Designing a minibinder against a Paracholeplasma HD domain-containing protein

A surface that mixes hydrophobic side chains with charged ones poses a chemical problem: a partner must cover the oily patches without stranding charges away from water. This site on an HD domain-containing protein from Paracholeplasma offered such a mixture, with aromatic and aliphatic residues near arginine, lysine and aspartate.

Target sequence: MINQIETFLIRQFEDDSHRLKHIYGVRSVAVELAQIHHANVYEVEVASLLHDVMKNASYEAQLDMIKDPVVIDYFKDVPVAYHAAAGYYYAKDNLGITNPTILEAIFYHMWGKIDMSLETMIVCVSDFCEPNRIYPKAKEIYKLAKVDIELAFIEAIGSTIDYLRKHGVEPFKDQLKIYEYYTKKKGLV

Starting 64-residue minibinder: MRKTEEEMRKLNHEEALDYFAIVLVQVEYARGKQDAMELADIKIEEKRGLPKDELVEHILELLK

Co-folded model of the target and the binder:
Amino acid sequence: MINQIETFLIRQFEDDSHRLKHIYGVRSVAVELAQIHHANVYEVEVASLLHDVMKNASYEAQLDMIKDPVVIDYFKDVPVAYHAAAGYYYAKDNLGITNPTILEAIFYHMWGKIDMSLETMIVCVSDFCEPNRIYPKAKEIYKLAKVDIELAFIEAIGSTIDYLRKHGVEPFKDQLKIYEYYTKKKGLV
Amino acid sequence: MRKTEEEMRKLNHEEALDYFAIVLVQVEYARGKQDAMELADIKIEEKRGLPKDELVEHILELLK
């Protein structure tokens, strides 16, 4: 399975070495964090390799992969989320992946979901803090993730919300709800 | 609020690069092309070495 995925990624991103480095960076951190936090290493490895599989696909190709008009309509105001939804259907329909934790981590890798698996949270955090990220917060989040994965997730999603608002973009409603849920659960509000 | 071309031409290099990042994030997010933070990081680094007036041309192209 992993060799098949890696062969596809190398072909898919042959003209985008930065994206490929990012994907391998996410896998590296996700595997490390899974070992530290006693999560399923195989599940985070597969999910991290596939999380951006549809990232460079055209908007049309992403929608063709999803097909489900309910999912398409749900994300119509946040089209950046389509690559994650398309990646879920690619893994399920083209690769025959049935593991629900892997599929969850792919679909929800951008900002998680309420009551997500530990593996999903690790993939979310790893996506934010992998070593090829150039923004200063990435190193802080990586150090935190090795000690407290939930607080690292909260800091990562909070940083993304602040970034979007600073640039005049209102974050998607789920992103705000998930941030609020986890800050409350952690006792920060 | 969006700057006019005249206002953009008065920016220094750091200011022009910062405004490029703002416009890029807004436009790419609305168009669903990439993760907003990830896009700004990569494309800012690609544009960092360009002359300021060339950065302004890229901003104007994004706003089309």
């Amino acid at each position: 399975m992993i060799n098949q995925i890696e062969t596809f990624l190398i072909r898919q991103f042959e003209d985008d070495s930065h994206r490929l480095k990012h994907i391998y960076g996410v896998r590296s951190v996700a595997v490390e964090l899974a070992q530290i936090h006693h999560a399923n290493v195989y599940e985070v490895e597969v999910a991290s390799l596939l999380h951006d599989v549809m990232k460079n696909a055209s908007y049309e190709a992403q929608l063709d992969m999803i097909k489900d008009p309910v999912v398409i309509d749900y994300f119509k105001d946040v089209p950046v989320a389509y690559h994650a939804a398309a990646g879920y259907y690619y893994a399920k329909d083209n690769l025959g992946i049935t593991n629900p934790t892997i599929l969850e981590a792919i679909f929800y890798h951008m900002w998680g979901k309420i009551d997500m698996s530990l593996e999903t949270m690790i993939v979310c955090v790893s996506d934010f803090c992998e070593p090829n990220r150039i923004y200063p917060k990435a190193k802080e989040i990586y150090k935190l993730a090795k000690v407290d994965i939930e607080l690292a997730f909260i800091e990562a999603i909070g940083s993304t919300i602040d970034y979007l608002r600073k640039h005049g973009v209102e974050p998607f409603k789920d992103q705000l709800k998930i941030y609020e849920y986890y800050t409350k659960k952690k006792g920060l509000v | 609020m969006r700057k006019t071309e005249e206002e953009m031409r008065k920016l220094n290099h750091e200011e022009a690069l910062d405004y490029f990042a703002i416009v890029l994030v807004q436009v790419e997010y609305a168009r669903g092309k990439q993760d907003a933070m990830e896009l700004a990081d990569i494309k800012i680094e690609e544009k960092r070495g360009l002359p300021k007036d060339e950065l302004v041309e890229h901003i104007l192209e994004l706003l089309k």

Nothing was tested at the bench; all structures and changes in binding were computed. Each design was made from the best so far, called the reference, and compared with it. All mutations were in the binder, and three-letter residue names refer to the target unless marked as the binder's.

1. The first mutation was alanine 21 to leucine, in helix 2, where the alanine only grazed His167. Computed binding went down. The model could not place the binder reliably, so no contacts were available to explain the loss.

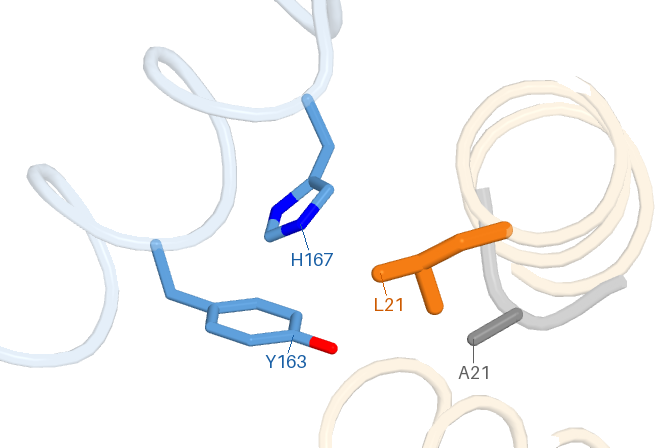
Alanine 21 to leucine near Tyr163 and His167, with the old side chain gray, the new one orange and target residues blue. In every panel, a dashed line is a polar contact in that particular model; a bond that most other predictions lack is treated as absent in the text.

2. Aspartate 41 to phenylalanine altered a helix 3 residue that rested against Ile134 and Tyr135. Predicted binding was weaker, and no dependable complex emerged. Despite its hydrophobic side chains, this target loop may have suited a small polar partner better than a ring.

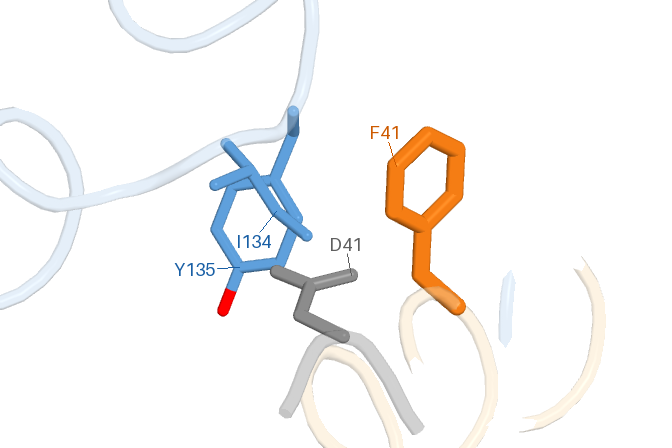
Aspartate 41 to phenylalanine beside Ile134 and Tyr135.

3. Arginine 31 to tyrosine replaced a helix 2 side chain that had no lasting contact with the target. The design ranked lower. Its placement was uncertain, and the cause remained unclear.

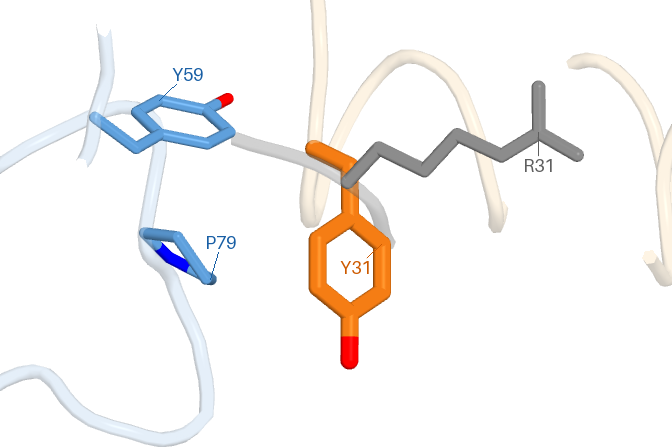
Arginine 31 to tyrosine, with Tyr59 and Pro79.

4. Arginine 31 to glutamine was combined with glutamine 34 to lysine, at a loop position that lay against Lys55. The predicted effect was negative, with no well-defined binding mode. A new positive charge near Lys55 may have been repelled, although neither mutation was tested alone.

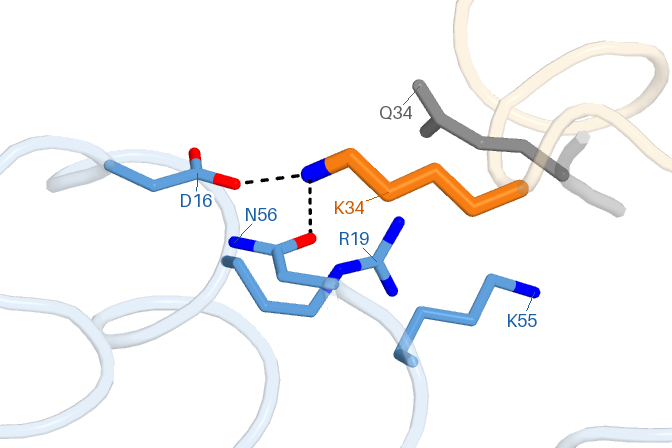
Glutamine 34 to lysine, with Asp16, Arg19, Lys55 and Asn56.

5. Glutamine 34 to tyrosine changed the same neighbor of Lys55. Predicted binding was greatly improved, and this design became the reference. The tyrosine itself only brushed Val80, but binder Gln26 now met Val169, binder Ala36 met Leu164, and binder Met37 met Arg133. Binder Glu38 gave up its salt bridge to Arg133 while escaping the like charge of Asp52. The benefit therefore probably came from a resettling of the wider interface.

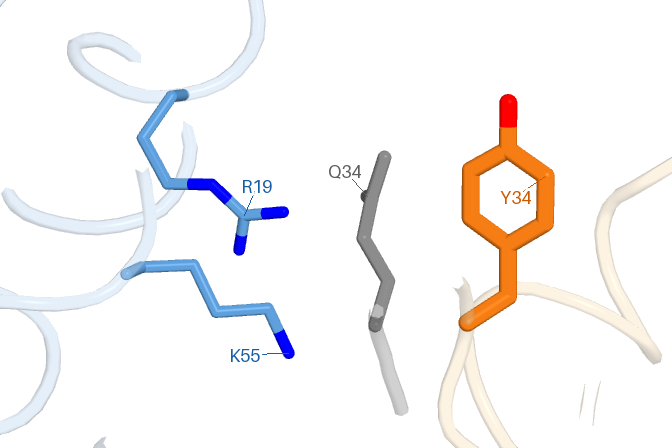
Glutamine 34 to tyrosine, with Arg19 and Lys55.

6. Alanine 21 to proline, at the fringe of His167, accompanied aspartate 41 to glutamate. In the new reference, the aspartate lay along Arg133, Ile134 and Tyr135 and hydrogen-bonded to the backbone at Ile134 and Tyr135. Predicted binding was reduced. The glutamate still touched Ile134 but bonded to Tyr163 instead, and binder Glu38 lost a salt bridge to Lys55. The longer acid may have overshot the loop backbone, or proline may have strained helix 2.

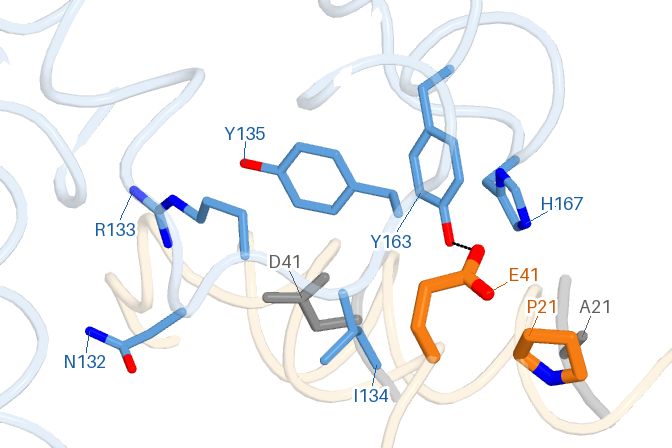
Aspartate 41 to glutamate and alanine 21 to proline, with Asn132 through Tyr135, Tyr163 and His167.

7. Tyrosine 29 to isoleucine was paired with glutamate 38 to glutamine. The tyrosine, in helix 2, nestled against Val80, Leu164 and Val169, while the glutamate, in helix 3, formed salt bridges with Arg19 and Lys55. Computed binding went down sharply, leaving no trustworthy complex. Losing either the ring or the charge could have been responsible.

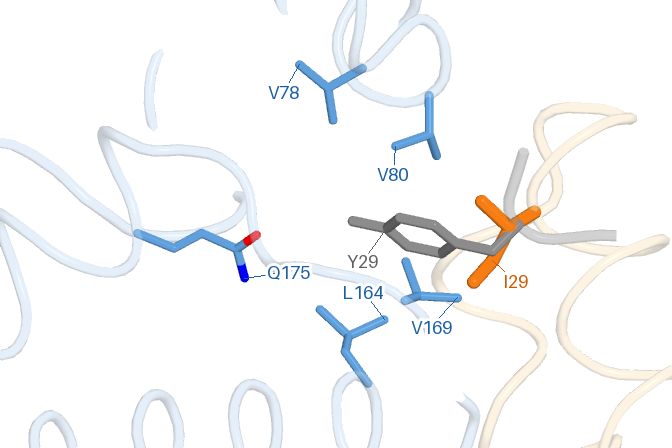
Tyrosine 29 to isoleucine among Val78, Val80, Leu164, Val169 and Gln175.

8. Leucine 39 to tyrosine and aspartate 41 to tyrosine changed helix 3, where the leucine touched Tyr163 and the aspartate held the Ile134 loop. This design ranked lower. Binder Tyr39 found no steady partner, and binder Tyr41 lay on Ile134, Tyr135 and Pro136 without the backbone hydrogen bonds. New contacts, including a salt bridge from binder Asp35 to Arg133, apparently did not repay the polar interactions lost.

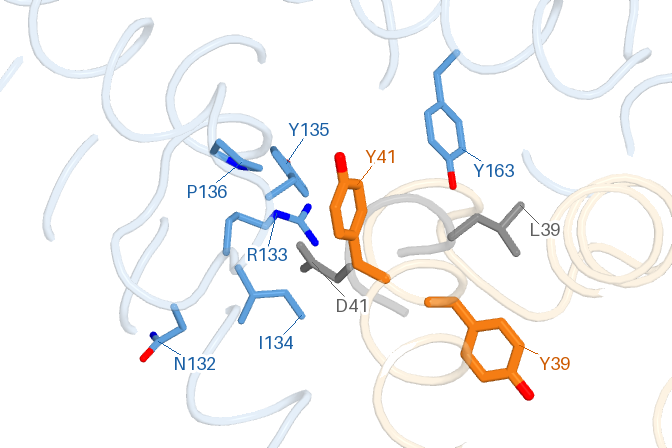
Aspartate 41 to tyrosine and leucine 39 to tyrosine, with Asn132 through Pro136 and Tyr163.

9. Glycine 32 to alanine came with methionine 37 to glycine. The loop glycine skimmed Pro79 and Val80, and the methionine reached from helix 3 to Phe128, Arg133 and Tyr135. The predicted effect was strongly negative, and the binder had no settled position. Removing the methionine plausibly left a cavity and loosened the helix, although the alanine may also have constrained the loop.

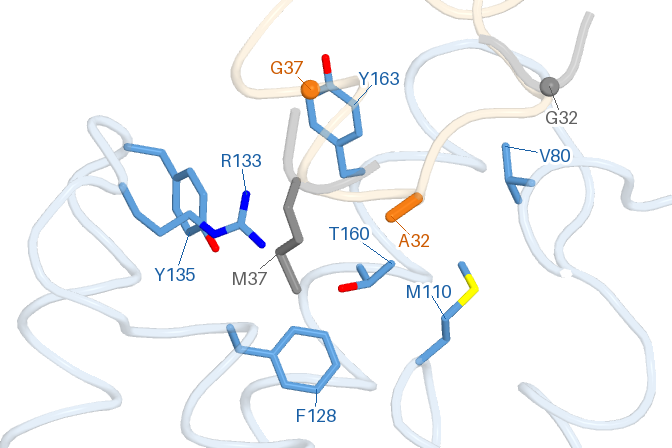
Methionine 37 to glycine and glycine 32 to alanine, overlaid on the reference pose, with target residues including Val80, Phe128, Arg133 and Tyr135.

10. Tyrosine 29 to isoleucine was next made alone, at the contact with Val80, Leu164 and Val169. Predicted binding was much weaker, again without a reliable complex. This mutation was thus sufficient for a large loss like that of design 7. A short, branched side chain probably could not span the patch covered by the ring.

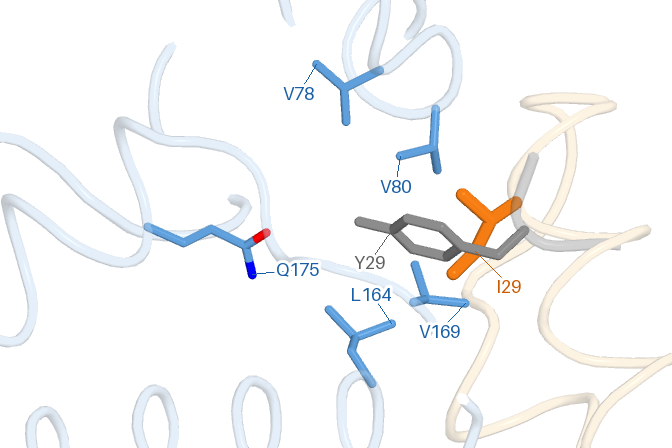
Tyrosine 29 to isoleucine, with Val78, Val80, Leu164, Val169 and Gln175.

11. Isoleucine 22 to lysine changed a helix 2 contact with His167, and glutamate 38 to aspartate shortened the partner of Arg19 and Lys55. Computed binding went up markedly, and both mutations entered the reference. The binder shifted: the lysine stayed against His167, while the aspartate formed a salt bridge with Arg133 and touched Ile134 and Tyr135. Binder Tyr34 reached Tyr163 and Leu164. The new seating may explain the gain, but neither mutation could be credited separately.

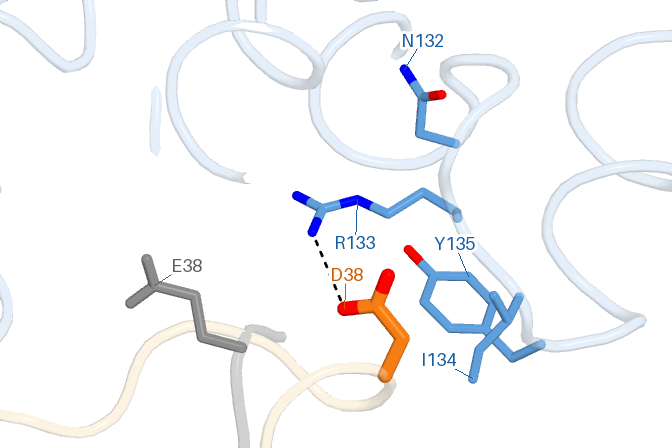
Glutamate 38 to aspartate beside Asn132 through Tyr135, with the old binder overlaid on the new pose.

12. Leucine 24 to phenylalanine, in helix 2, and lysine 43 to phenylalanine, in helix 3, replaced residues with no persistent target contact. Predicted binding was stronger, and this design became the reference. Neither ring engaged the target, yet the binder moved again. Its Val25 and Ala36 gained contact with Tyr163, its Tyr34 left Tyr163 and Leu164, and its Asp35 approached the like charge of Asp127. The effect was presumably indirect, perhaps through packing within the binder.

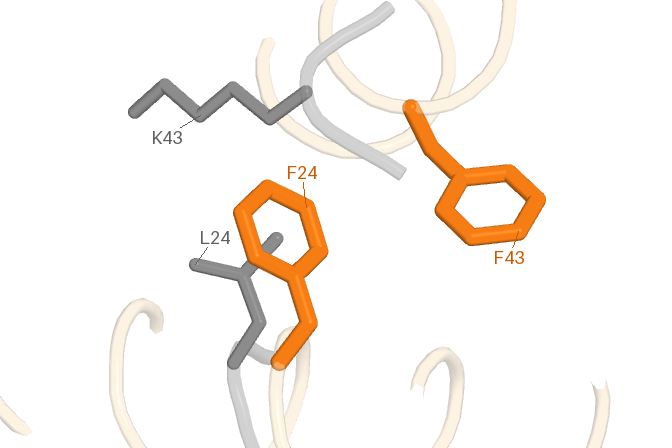
Leucine 24 to phenylalanine and lysine 43 to phenylalanine, with no target residue near enough to draw.

13. Glycine 32 to leucine, at the edge of Pro79 and Val80, was joined by aspartate 38 to tryptophan. The aspartate now formed salt bridges with Arg19, Lys55 and Arg133. The design ranked far lower and could not be placed with confidence. A bulky neutral ring likely suited this basic cluster poorly, though the loop mutation may have contributed.

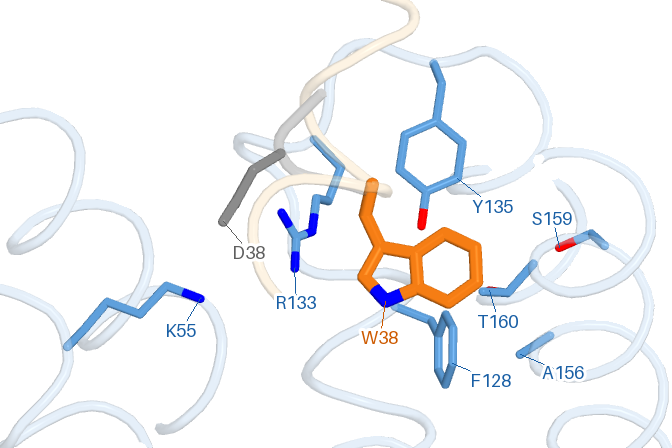
Aspartate 38 to tryptophan, overlaid on the reference pose, with target residues including Lys55, Phe128, Arg133 and Tyr135.

14. Arginine 31 to alanine and leucine 39 to alanine trimmed residues that only brushed Pro79 and Tyr163, respectively. Predicted binding was reduced. Both alanines kept those glancing contacts, so the interface offered no explanation.

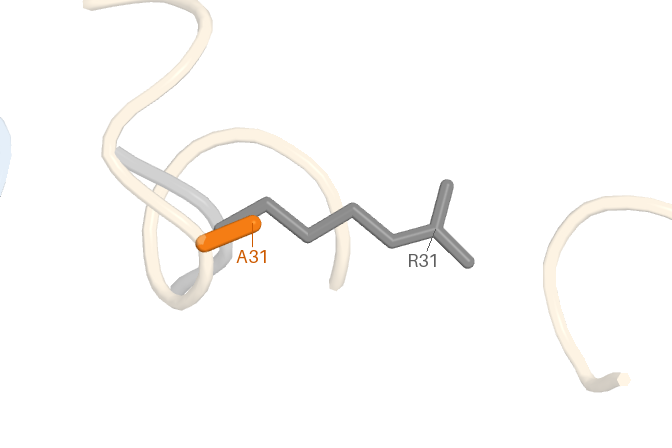
Arginine 31 to alanine, with no target residue near enough to draw.

15. Glutamate 45 to proline changed a helix 3 residue that leaned on Ile134. Computed binding went down steeply. The proline lost that contact, and neighboring binder Ile44 came away from Ile134 and Tyr135. Because proline cannot donate a backbone hydrogen bond, it probably distorted this stretch of helix.

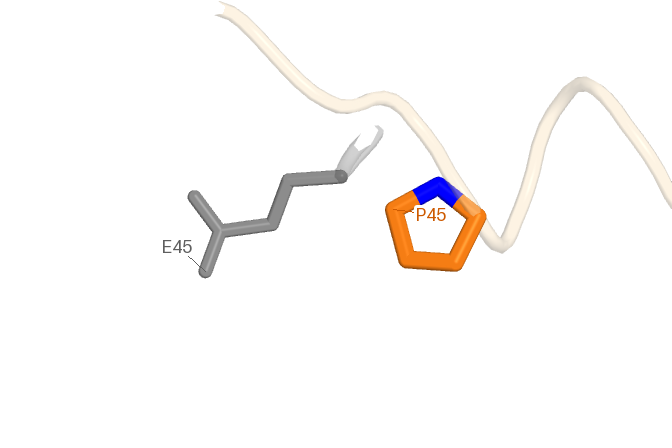
Glutamate 45 to proline, with the old binder overlaid on the new pose and no target residue drawn.

16. Aspartate 38 to tyrosine, at the basic cluster, was combined with alanine 40 to tryptophan, where the alanine sat against Tyr135 and Tyr163. Predicted binding was far weaker. The new tyrosine merely grazed His18, Arg19 and Arg133, and the tryptophan kept the alanine's neighbors but lost its backbone hydrogen bond to Tyr163. Lost salt bridges, crowding, or both were likely causes.

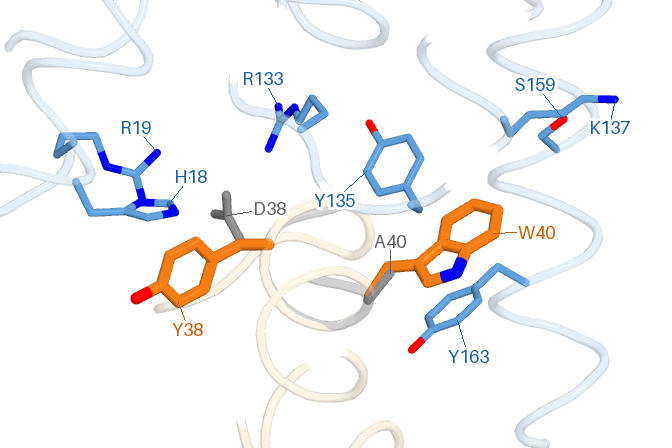
Aspartate 38 to tyrosine and alanine 40 to tryptophan, with target residues including His18, Arg19, Arg133, Tyr135 and Tyr163.

17. Aspartate 38 to glutamate restored the longer acid opposite Arg19, Lys55 and Arg133. Predicted binding was essentially unchanged, and the reference was kept. The glutamate paired with Arg19 and Lys55 but not Arg133, suggesting that charge mattered more than length in this background.

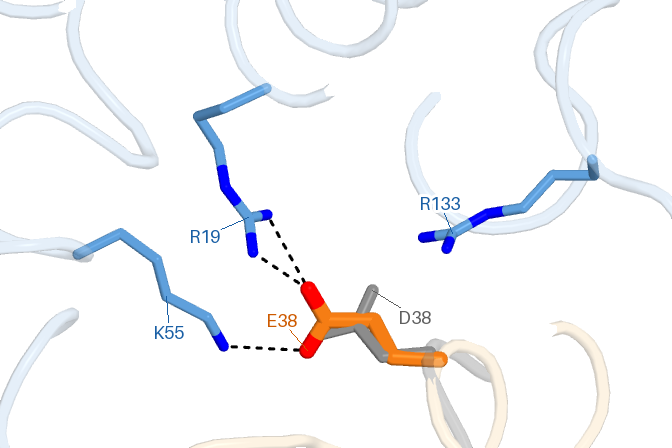
Aspartate 38 to glutamate, with Arg19, Lys55 and Arg133.

Design 12 was the best overall, with a confidently modelled interface and predicted binding far stronger than at the start. It carried isoleucine 22 to lysine, leucine 24 to phenylalanine, glutamine 34 to tyrosine, glutamate 38 to aspartate and lysine 43 to phenylalanine.

Final sequence: MRKTEEEMRKLNHEEALDYFAKVFVQVEYARGKYDAMDLADIFIEEKRGLPKDELVEHILELLK

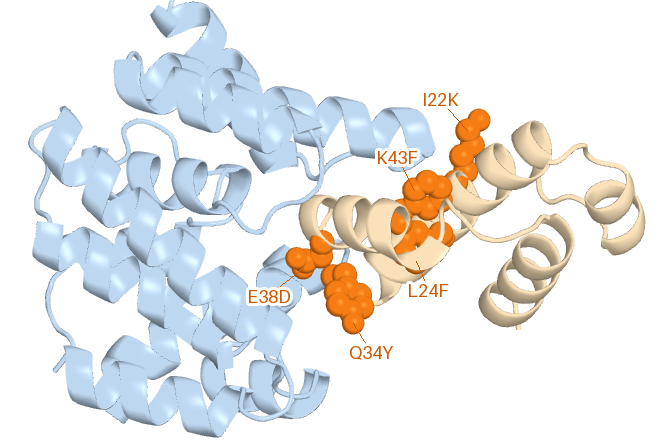
The final complex, with the target pale blue, the binder pale orange and side chains that differ from the start as orange spheres.

On binder helix 2, the predictions favored an aromatic ring at position 29 to cover Val80, Leu164 and Val169, with binder Lys22, Val25 and Gln26 gathered around His167. On helix 3, they favored an acid of either length at 38 for the basic cluster, and aspartate at 41 for the backbone of Ile134 and Tyr135. Binder Ile44 and Glu45 extended the contact along that loop. Paired mutations gave more tentative support to methionine at 37, against Phe128, and a small residue at 40, against Tyr135 and Tyr163. Tyrosine at 34 and the phenylalanine pair at 24 and 43 were also favored, apparently indirectly. The predictions argued against proline in the contacting helices, rings in place of the acids at 38 and 41, and assuming that a residue with little target contact was free to change.